# Reading a minibinder interface through its mutations

The target is a carboxypeptidase regulatory-like domain-containing protein from Gammaproteobacteria.

Target sequence: MLSIKKNLGLLAMTAALAACASNPNDLPDFPEHEYAATQQVGEGVINGDLYLTSASGAIQKGTNTKVALEPATSYMKAYYAKFGNLDAAKRDPDVQPPVLDPRRATYVREATTDQNGRFDFDHIPNGTYYISSELTWSAQSDGKTITEGGTVTKLVTVSGSQPQKVLLTR

Starting minibinder: MKEVLALFESDSHDARLLGLERLYDAKDRPEYEAEVKEVIEKGHQSPNKFARNIADLFKNDPELFERLGLDPADFPPLDDD

The predicted pose of the binder on its target:
Amino acid sequence: MLSIKKNLGLLAMTAALAACASNPNDLPDFPEHEYAATQQVGEGVINGDLYLTSASGAIQKGTNTKVALEPATSYMKAYYAKFGNLDAAKRDPDVQPPVLDPRRATYVREATTDQNGRFDFDHIPNGTYYISSELTWSAQSDGKTITEGGTVTKLVTVSGSQPQKVLLTR
Amino acid sequence: MKEVLALFESDSHDARLLGLERLYDAKDRPEYEAEVKEVIEKGHQSPNKFARNIADLFKNDPELFERLGLDPADFPPLDDD
């Protein structure tokens, strides 16, 4: 069903429009030199909590939720500028996030939050990182079910071995 | 720390987040235990929904409540606006 309708003659135009709407053209070329400059071994420690708030006053702990930590490269800066702190309720359904270069995956550290929304990273090289997550929930507004929450991203600088407390929230 | 409660009660989302961040930073410092305890207690009684939700967020941290000498039974659910 995916590209099966390509025989309609206009599917090439539709595919081109979809590529423009959510394409990797909004991202710079993958910056191998920025990733190659990152240190491989470190003593950095991050102790963090994931909470998200909403304009309605709701506050949710992000329990059993993945948190990503990765070098703050020009590539991820461009991505997170658009998608890093995006309310689910304000998401344009016609805009799809671009597919990230698969080489990025080897530089991402992942943690999973516990029942209190706590996460930890250790052995982190000195440097500047994006720490990011996504948390959504259903809420009621004027008799309608809406989705609250969204993506959250914070820039952190790791230096030395002293544990760094991070509140990942917005 | 009385300033934190005023931040929670602000109409500004940024001000409320600043208050949350300040409480979060203070909760693990022994020198602020009395102040953190007061903020949680007064936040629970606040007429402001965000302040009540912040206090309720931290009451579900049993290690924090034990350290502060707070009893979750003193924080029953309150009616929301």

All structures and binding outcomes here are computed predictions, and none has been measured in the lab.

## The hydrophobic center

Round 1 makes F50E in the binder's fourth helix, where F50 rests against the target's T53, G57 and I59. The result is probably a far worse binder, and it has no reliable bound pose. Glutamate likely puts a charge, costly to strip of water, where the ring covered a largely nonpolar patch. The starting design remains the template, the best design so far on which each round builds.

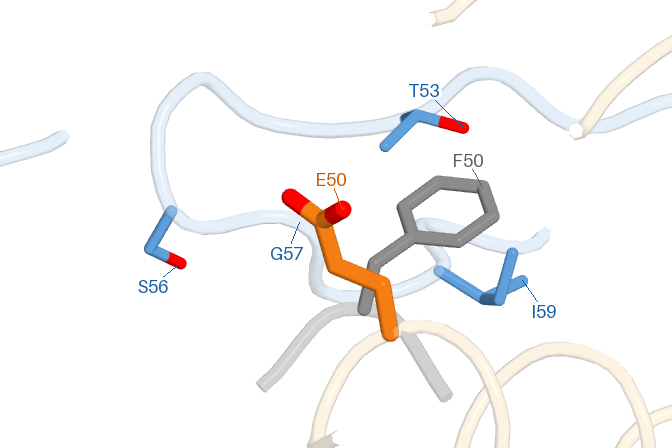
F50E beside target T53, S56, G57 and I59, with the old side chain in gray, the new one in orange and target residues in blue. Only one of the repeated predictions is pictured each time, with dashes for its possible hydrogen bonds; some don't hold up in repeat predictions, and the text doesn't count them.

Round 2 tries L20F in helix 2, where the leucine touches target L167. For this binder, the mutation is predicted to help binding. The phenylalanine keeps L167 and also reaches target Y51 and T169, although binder L57 loses touch with target I59. The larger ring seems to fill space that leucine left open, and F20 joins the template.

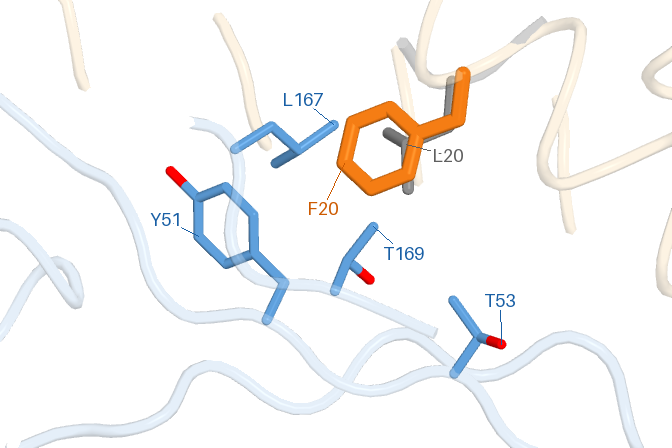
L20F with target Y51, T53, L167 and T169.

## Helix 3, outside the contact surface

Round 3 reverses a charge with E33R, at a position that has no lasting contact with the target. Introduced into this binder, it is a predicted improvement for binding. The arginine makes no stable contact either, so the interface does not explain the gain. R33 is carried forward.

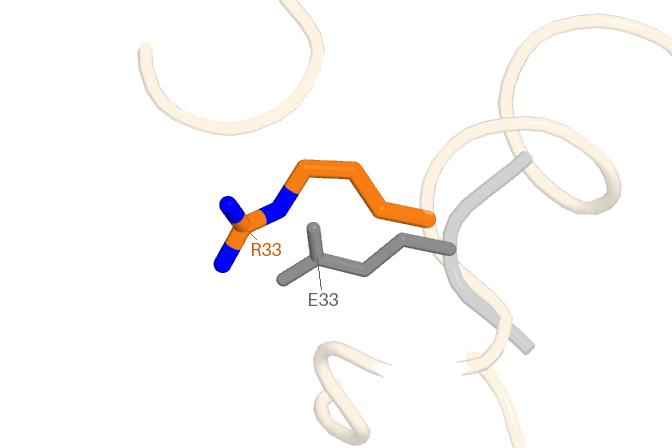
E33R, with no target residue near enough to draw.

## Along helix 2

Round 4 combines H13R and L17V. In the template, H13 hydrogen-bonds to target T53, and L17 lies against target R170. The pair probably makes a much worse binder, with no dependable placement on the target. An arginine might be repelled by R170, or valine might be too short to pack well, but the two effects cannot be separated. Neither mutation is kept.

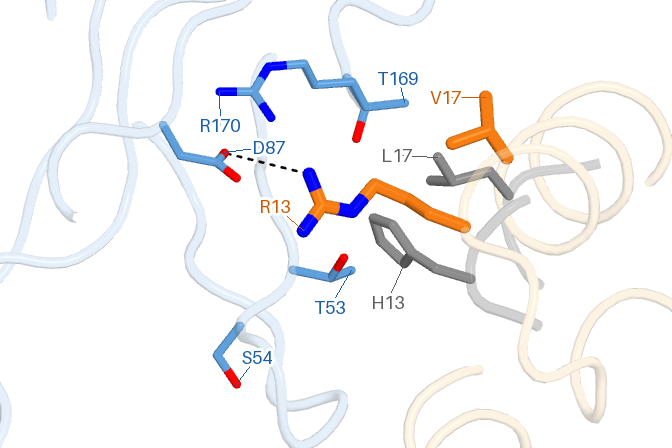
H13R and L17V with target T53, S54, D87, T169 and R170.

Round 5 changes only the leucine next to target R170, making L17Y. For this binder, tyrosine is expected to hinder binding severely. No convincing complex forms, perhaps because the long, rigid ring does not fit the space that leucine occupies. The template is unchanged.

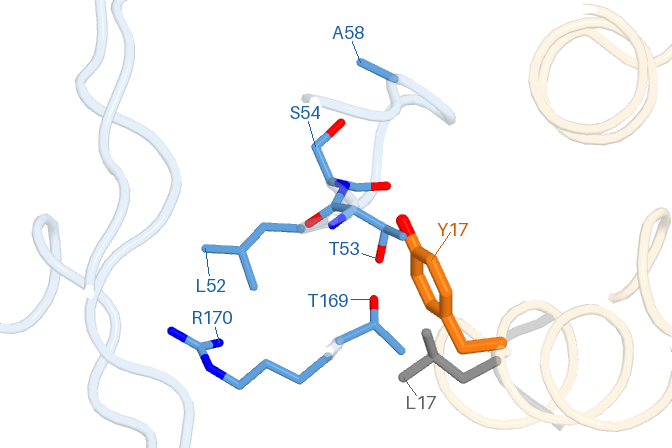
L17Y laid onto the template's pose, with target L52, T53, S54, A58, T169 and R170.

Round 6 makes R16P, replacing an arginine that hydrogen-bonds to the backbone of target A55. In this binder, it is a large predicted setback. Proline makes no lasting contact, and the losses spread to binder F20's contact with target T53 and binder D28's salt bridge to target K165. Lacking a backbone NH, proline probably distorts helix 2 as well as removing the bond to A55. R16 stays.

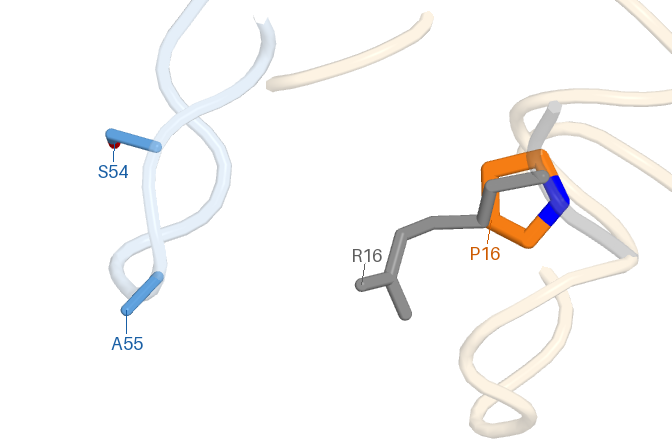
R16P with target S54 and A55.

## Along helix 4

Round 7 shortens a side chain with L57V, where the leucine sits against target Y51 and K61. This is probably a far weaker binder. Valine keeps Y51 but touches target I59 in place of K61, and a salt bridge gained between binder E21 and target K154 does not compensate. Valine's shorter reach and poorer fit to a helix may both matter, and the template retains L57.

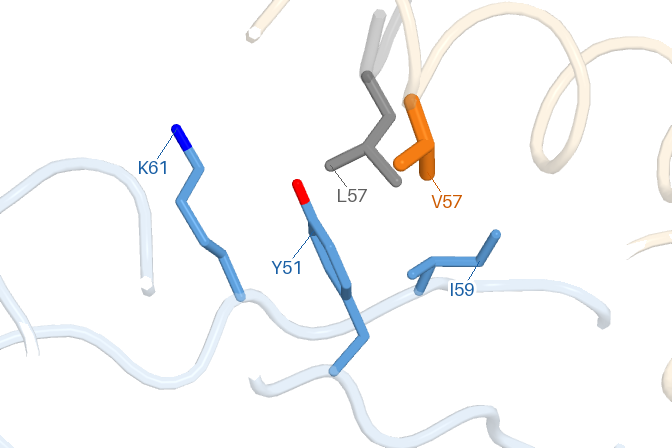
L57V with target Y51, I59 and K61.

Round 8 tests N60D, at an asparagine that only brushes target K61 and N116. For this binder, the mutation is predicted to be binding-neutral. The aspartate forms a salt bridge with K61, while binder F20 slips away from target T53. Charge pairs at an interface's edge often yield little, since water already satisfies both partners. The template does not change.

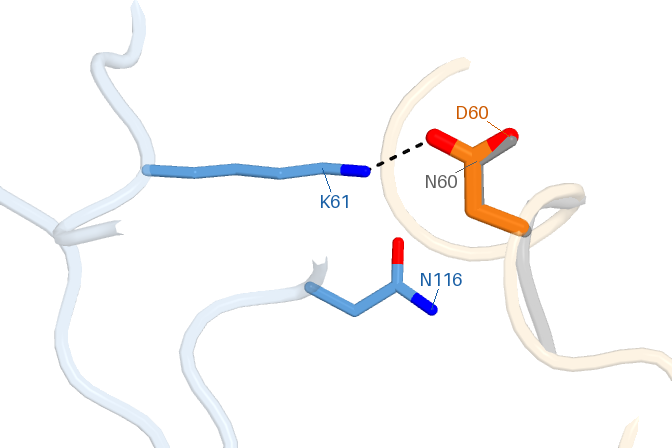
N60D with target K61 and N116.

Round 9 makes I54W, where the isoleucine meets target I59. Introduced into this binder, tryptophan is a major setback for predicted binding. The variant finds no trustworthy pose, which suggests that the bulky double ring cannot fit between the helix and the target strand. I54 stays.

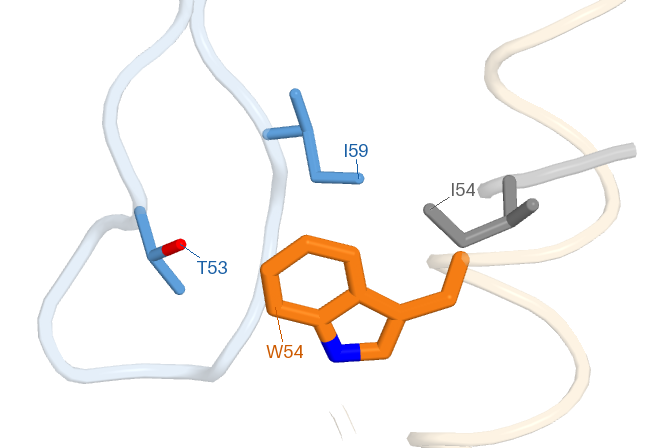
I54W with target T53 and I59.

## Beside target R170 and K61

Round 10 pairs L17I with N60D. The template's L17 leans on target R170, and its N60 grazes target K61 and N116. Together they probably give a better binder. I17 keeps the R170 contact and D60 bridges to K61. Elsewhere, binder H13 loses its hydrogen bond to target T53, and binder K27 no longer sits close to the like charge of target K165.

Because N60D alone is neutral on the same template, the gain points to L17I, either by itself or in concert with D60. Isoleucine has leucine's volume in a different shape, which may sit better along the arginine's nonpolar stem. Both mutations enter the template.

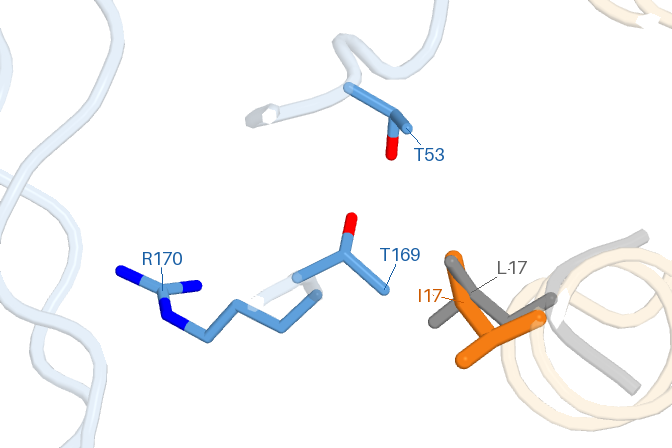
L17I with target T53, T169 and R170.

## The rim and the outer surface

Round 11 makes K49P in helix 4, where the lysine skims target S56, G57 and A58. For this binder, the change is computed to be neutral. Proline still lightly touches S56 and G57. Position 49 probably lies near the start of its helix, where a missing backbone NH costs little. The template keeps K49.

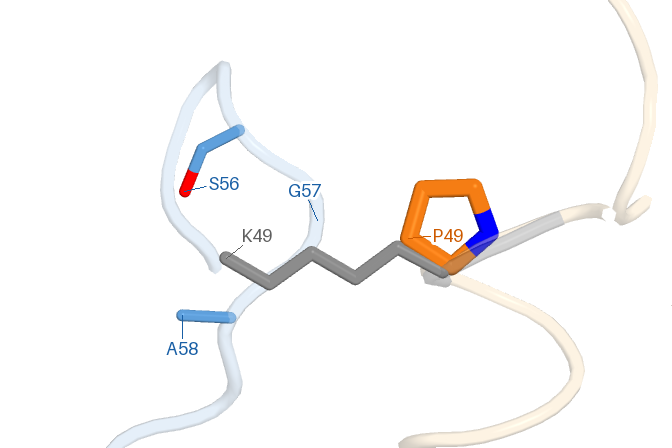
K49P with target S56, G57 and A58.

Round 12 combines R29Q in a loop with Q45E in helix 3, and neither original residue holds a contact with the target. Introduced together, they are a neutral change for predicted binding. The new residues also stay clear of the target, which likely explains the indifference, and neither is adopted.

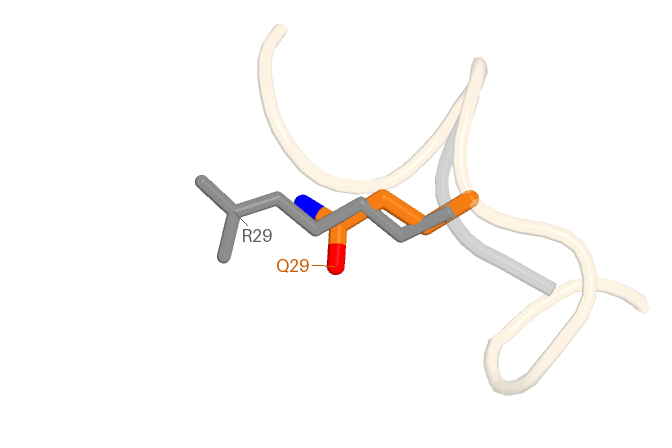
R29Q, with no target residue close enough to show.

Round 13 makes H13D, at a histidine that now only grazes target T53 and R170. The variant is probably a far worse binder, and it has no well-defined pose. Such light contacts do not explain a loss this large, especially as aspartate might have been attracted to R170. One possibility is that this partly enclosed spot tolerates a full charge poorly. H13 remains.

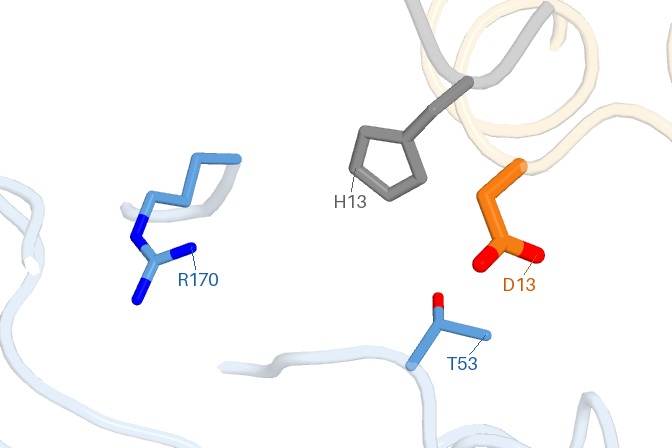
H13D with target T53 and R170.

## Around target S56 to I59

Round 14 tries I54F, again replacing the isoleucine that contacts target I59. For this binder, phenylalanine is predicted to hinder binding. The ring reaches target T53 as well as I59, but binder F50 loses both and shifts to target S56. Binder L57 also loses target K61, while binder K49 gains a hydrogen bond to the S56 backbone. The ring appears to crowd its own neighbors, consistent with the heavier penalty for the larger tryptophan. The template keeps I54.

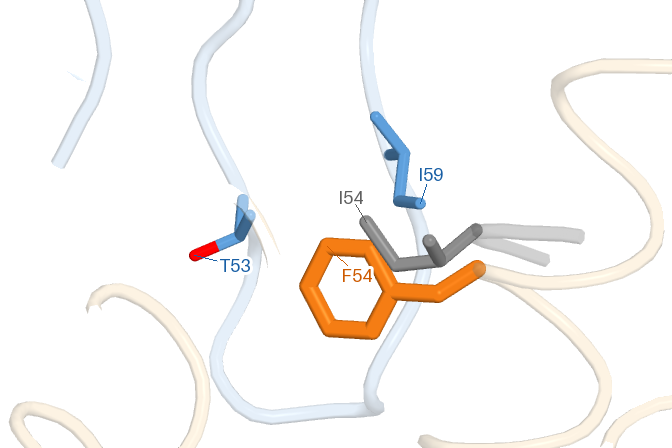
I54F with target T53 and I59.

Round 15 makes F50R, exchanging the ring that covers target T53, G57 and I59. Introduced into this binder, arginine is a severe predicted setback, and no reliable complex emerges. Since both charges fare badly here, the likely problem is the loss of a flat, nonpolar surface. F50 stays.

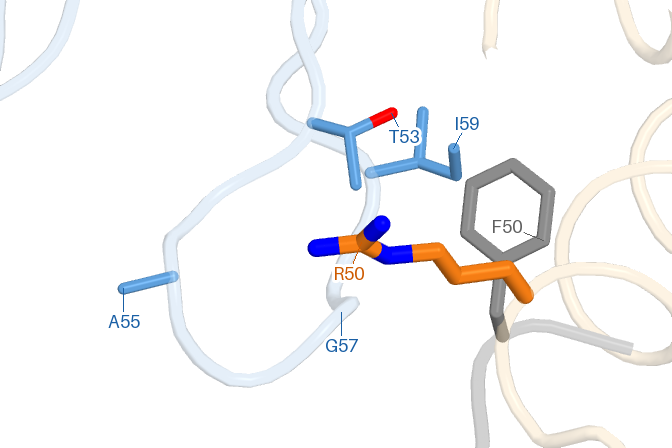
F50R with target T53, A55, G57 and I59.

Round 16 makes K49E, reversing the charge of the lysine that brushes target S56, G57 and A58. This is probably a neutral change. Glutamate retains only a glancing contact with S56, and its tolerance, like that of proline, suggests that this side chain mostly faces water. The template is left as it is.

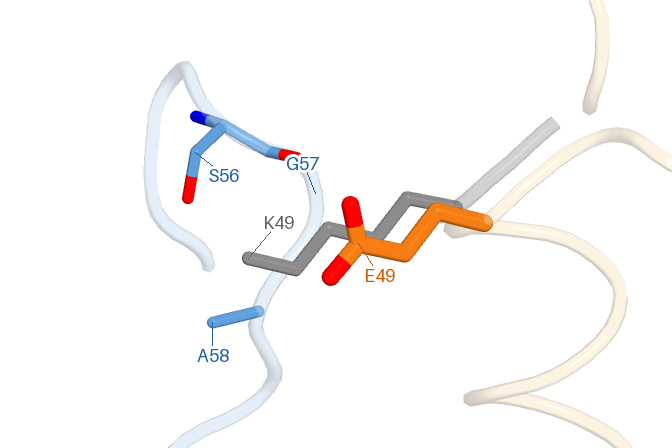
K49E with target S56, G57 and A58.

## The whole interface

The best design overall is the template from round 10, which carries L17I, L20F, E33R and N60D. It is predicted to bind far better than the starting design, with a confidently modelled interface.

Final sequence: MKEVLALFESDSHDARILGFERLYDAKDRPEYRAEVKEVIEKGHQSPNKFARNIADLFKDDPELFERLGLDPADFPPLDDD

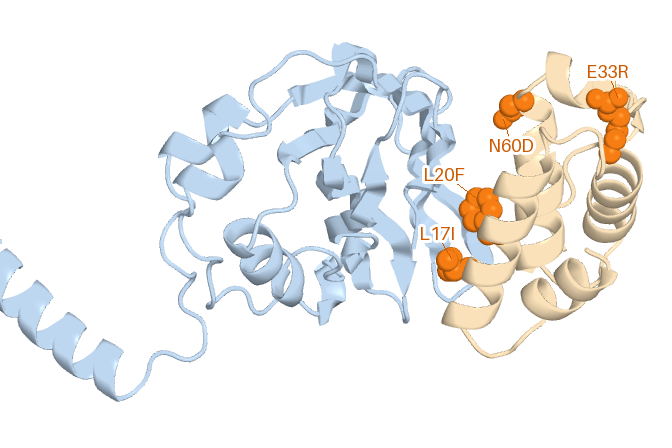
The final complex, with the target in pale blue, the binder in pale orange and the side chains that differ from the start as orange spheres.

The predictions favor a binder that covers the target's strands with closely fitted hydrophobic side chains. On helix 2, that means an aromatic ring at position 20 against target Y51, L167 and T169, and a medium-sized aliphatic residue such as isoleucine at 17 beside target R170. On helix 4, they favor phenylalanine at 50 over target T53, G57 and I59, a compact isoleucine at 54 against I59, and leucine at 57 reaching target Y51 and K61.

Polar contacts complete the modelled site. Binder Y24 hydrogen-bonds to target D49 and the V166 backbone, and binder N53 to the backbone of target G57, though neither position is varied here. Binder D60 pairs with target K61 but adds little alone. Position 49 is permissive, and arginine at 33 is favored for reasons the contacts do not show.

The predictions argue against charges at binder position 50, large rings at 17 or 54, valine at 57, aspartate at 13 and proline at 16. Extra bulk appears useful only where the target leaves room for it, as at position 20.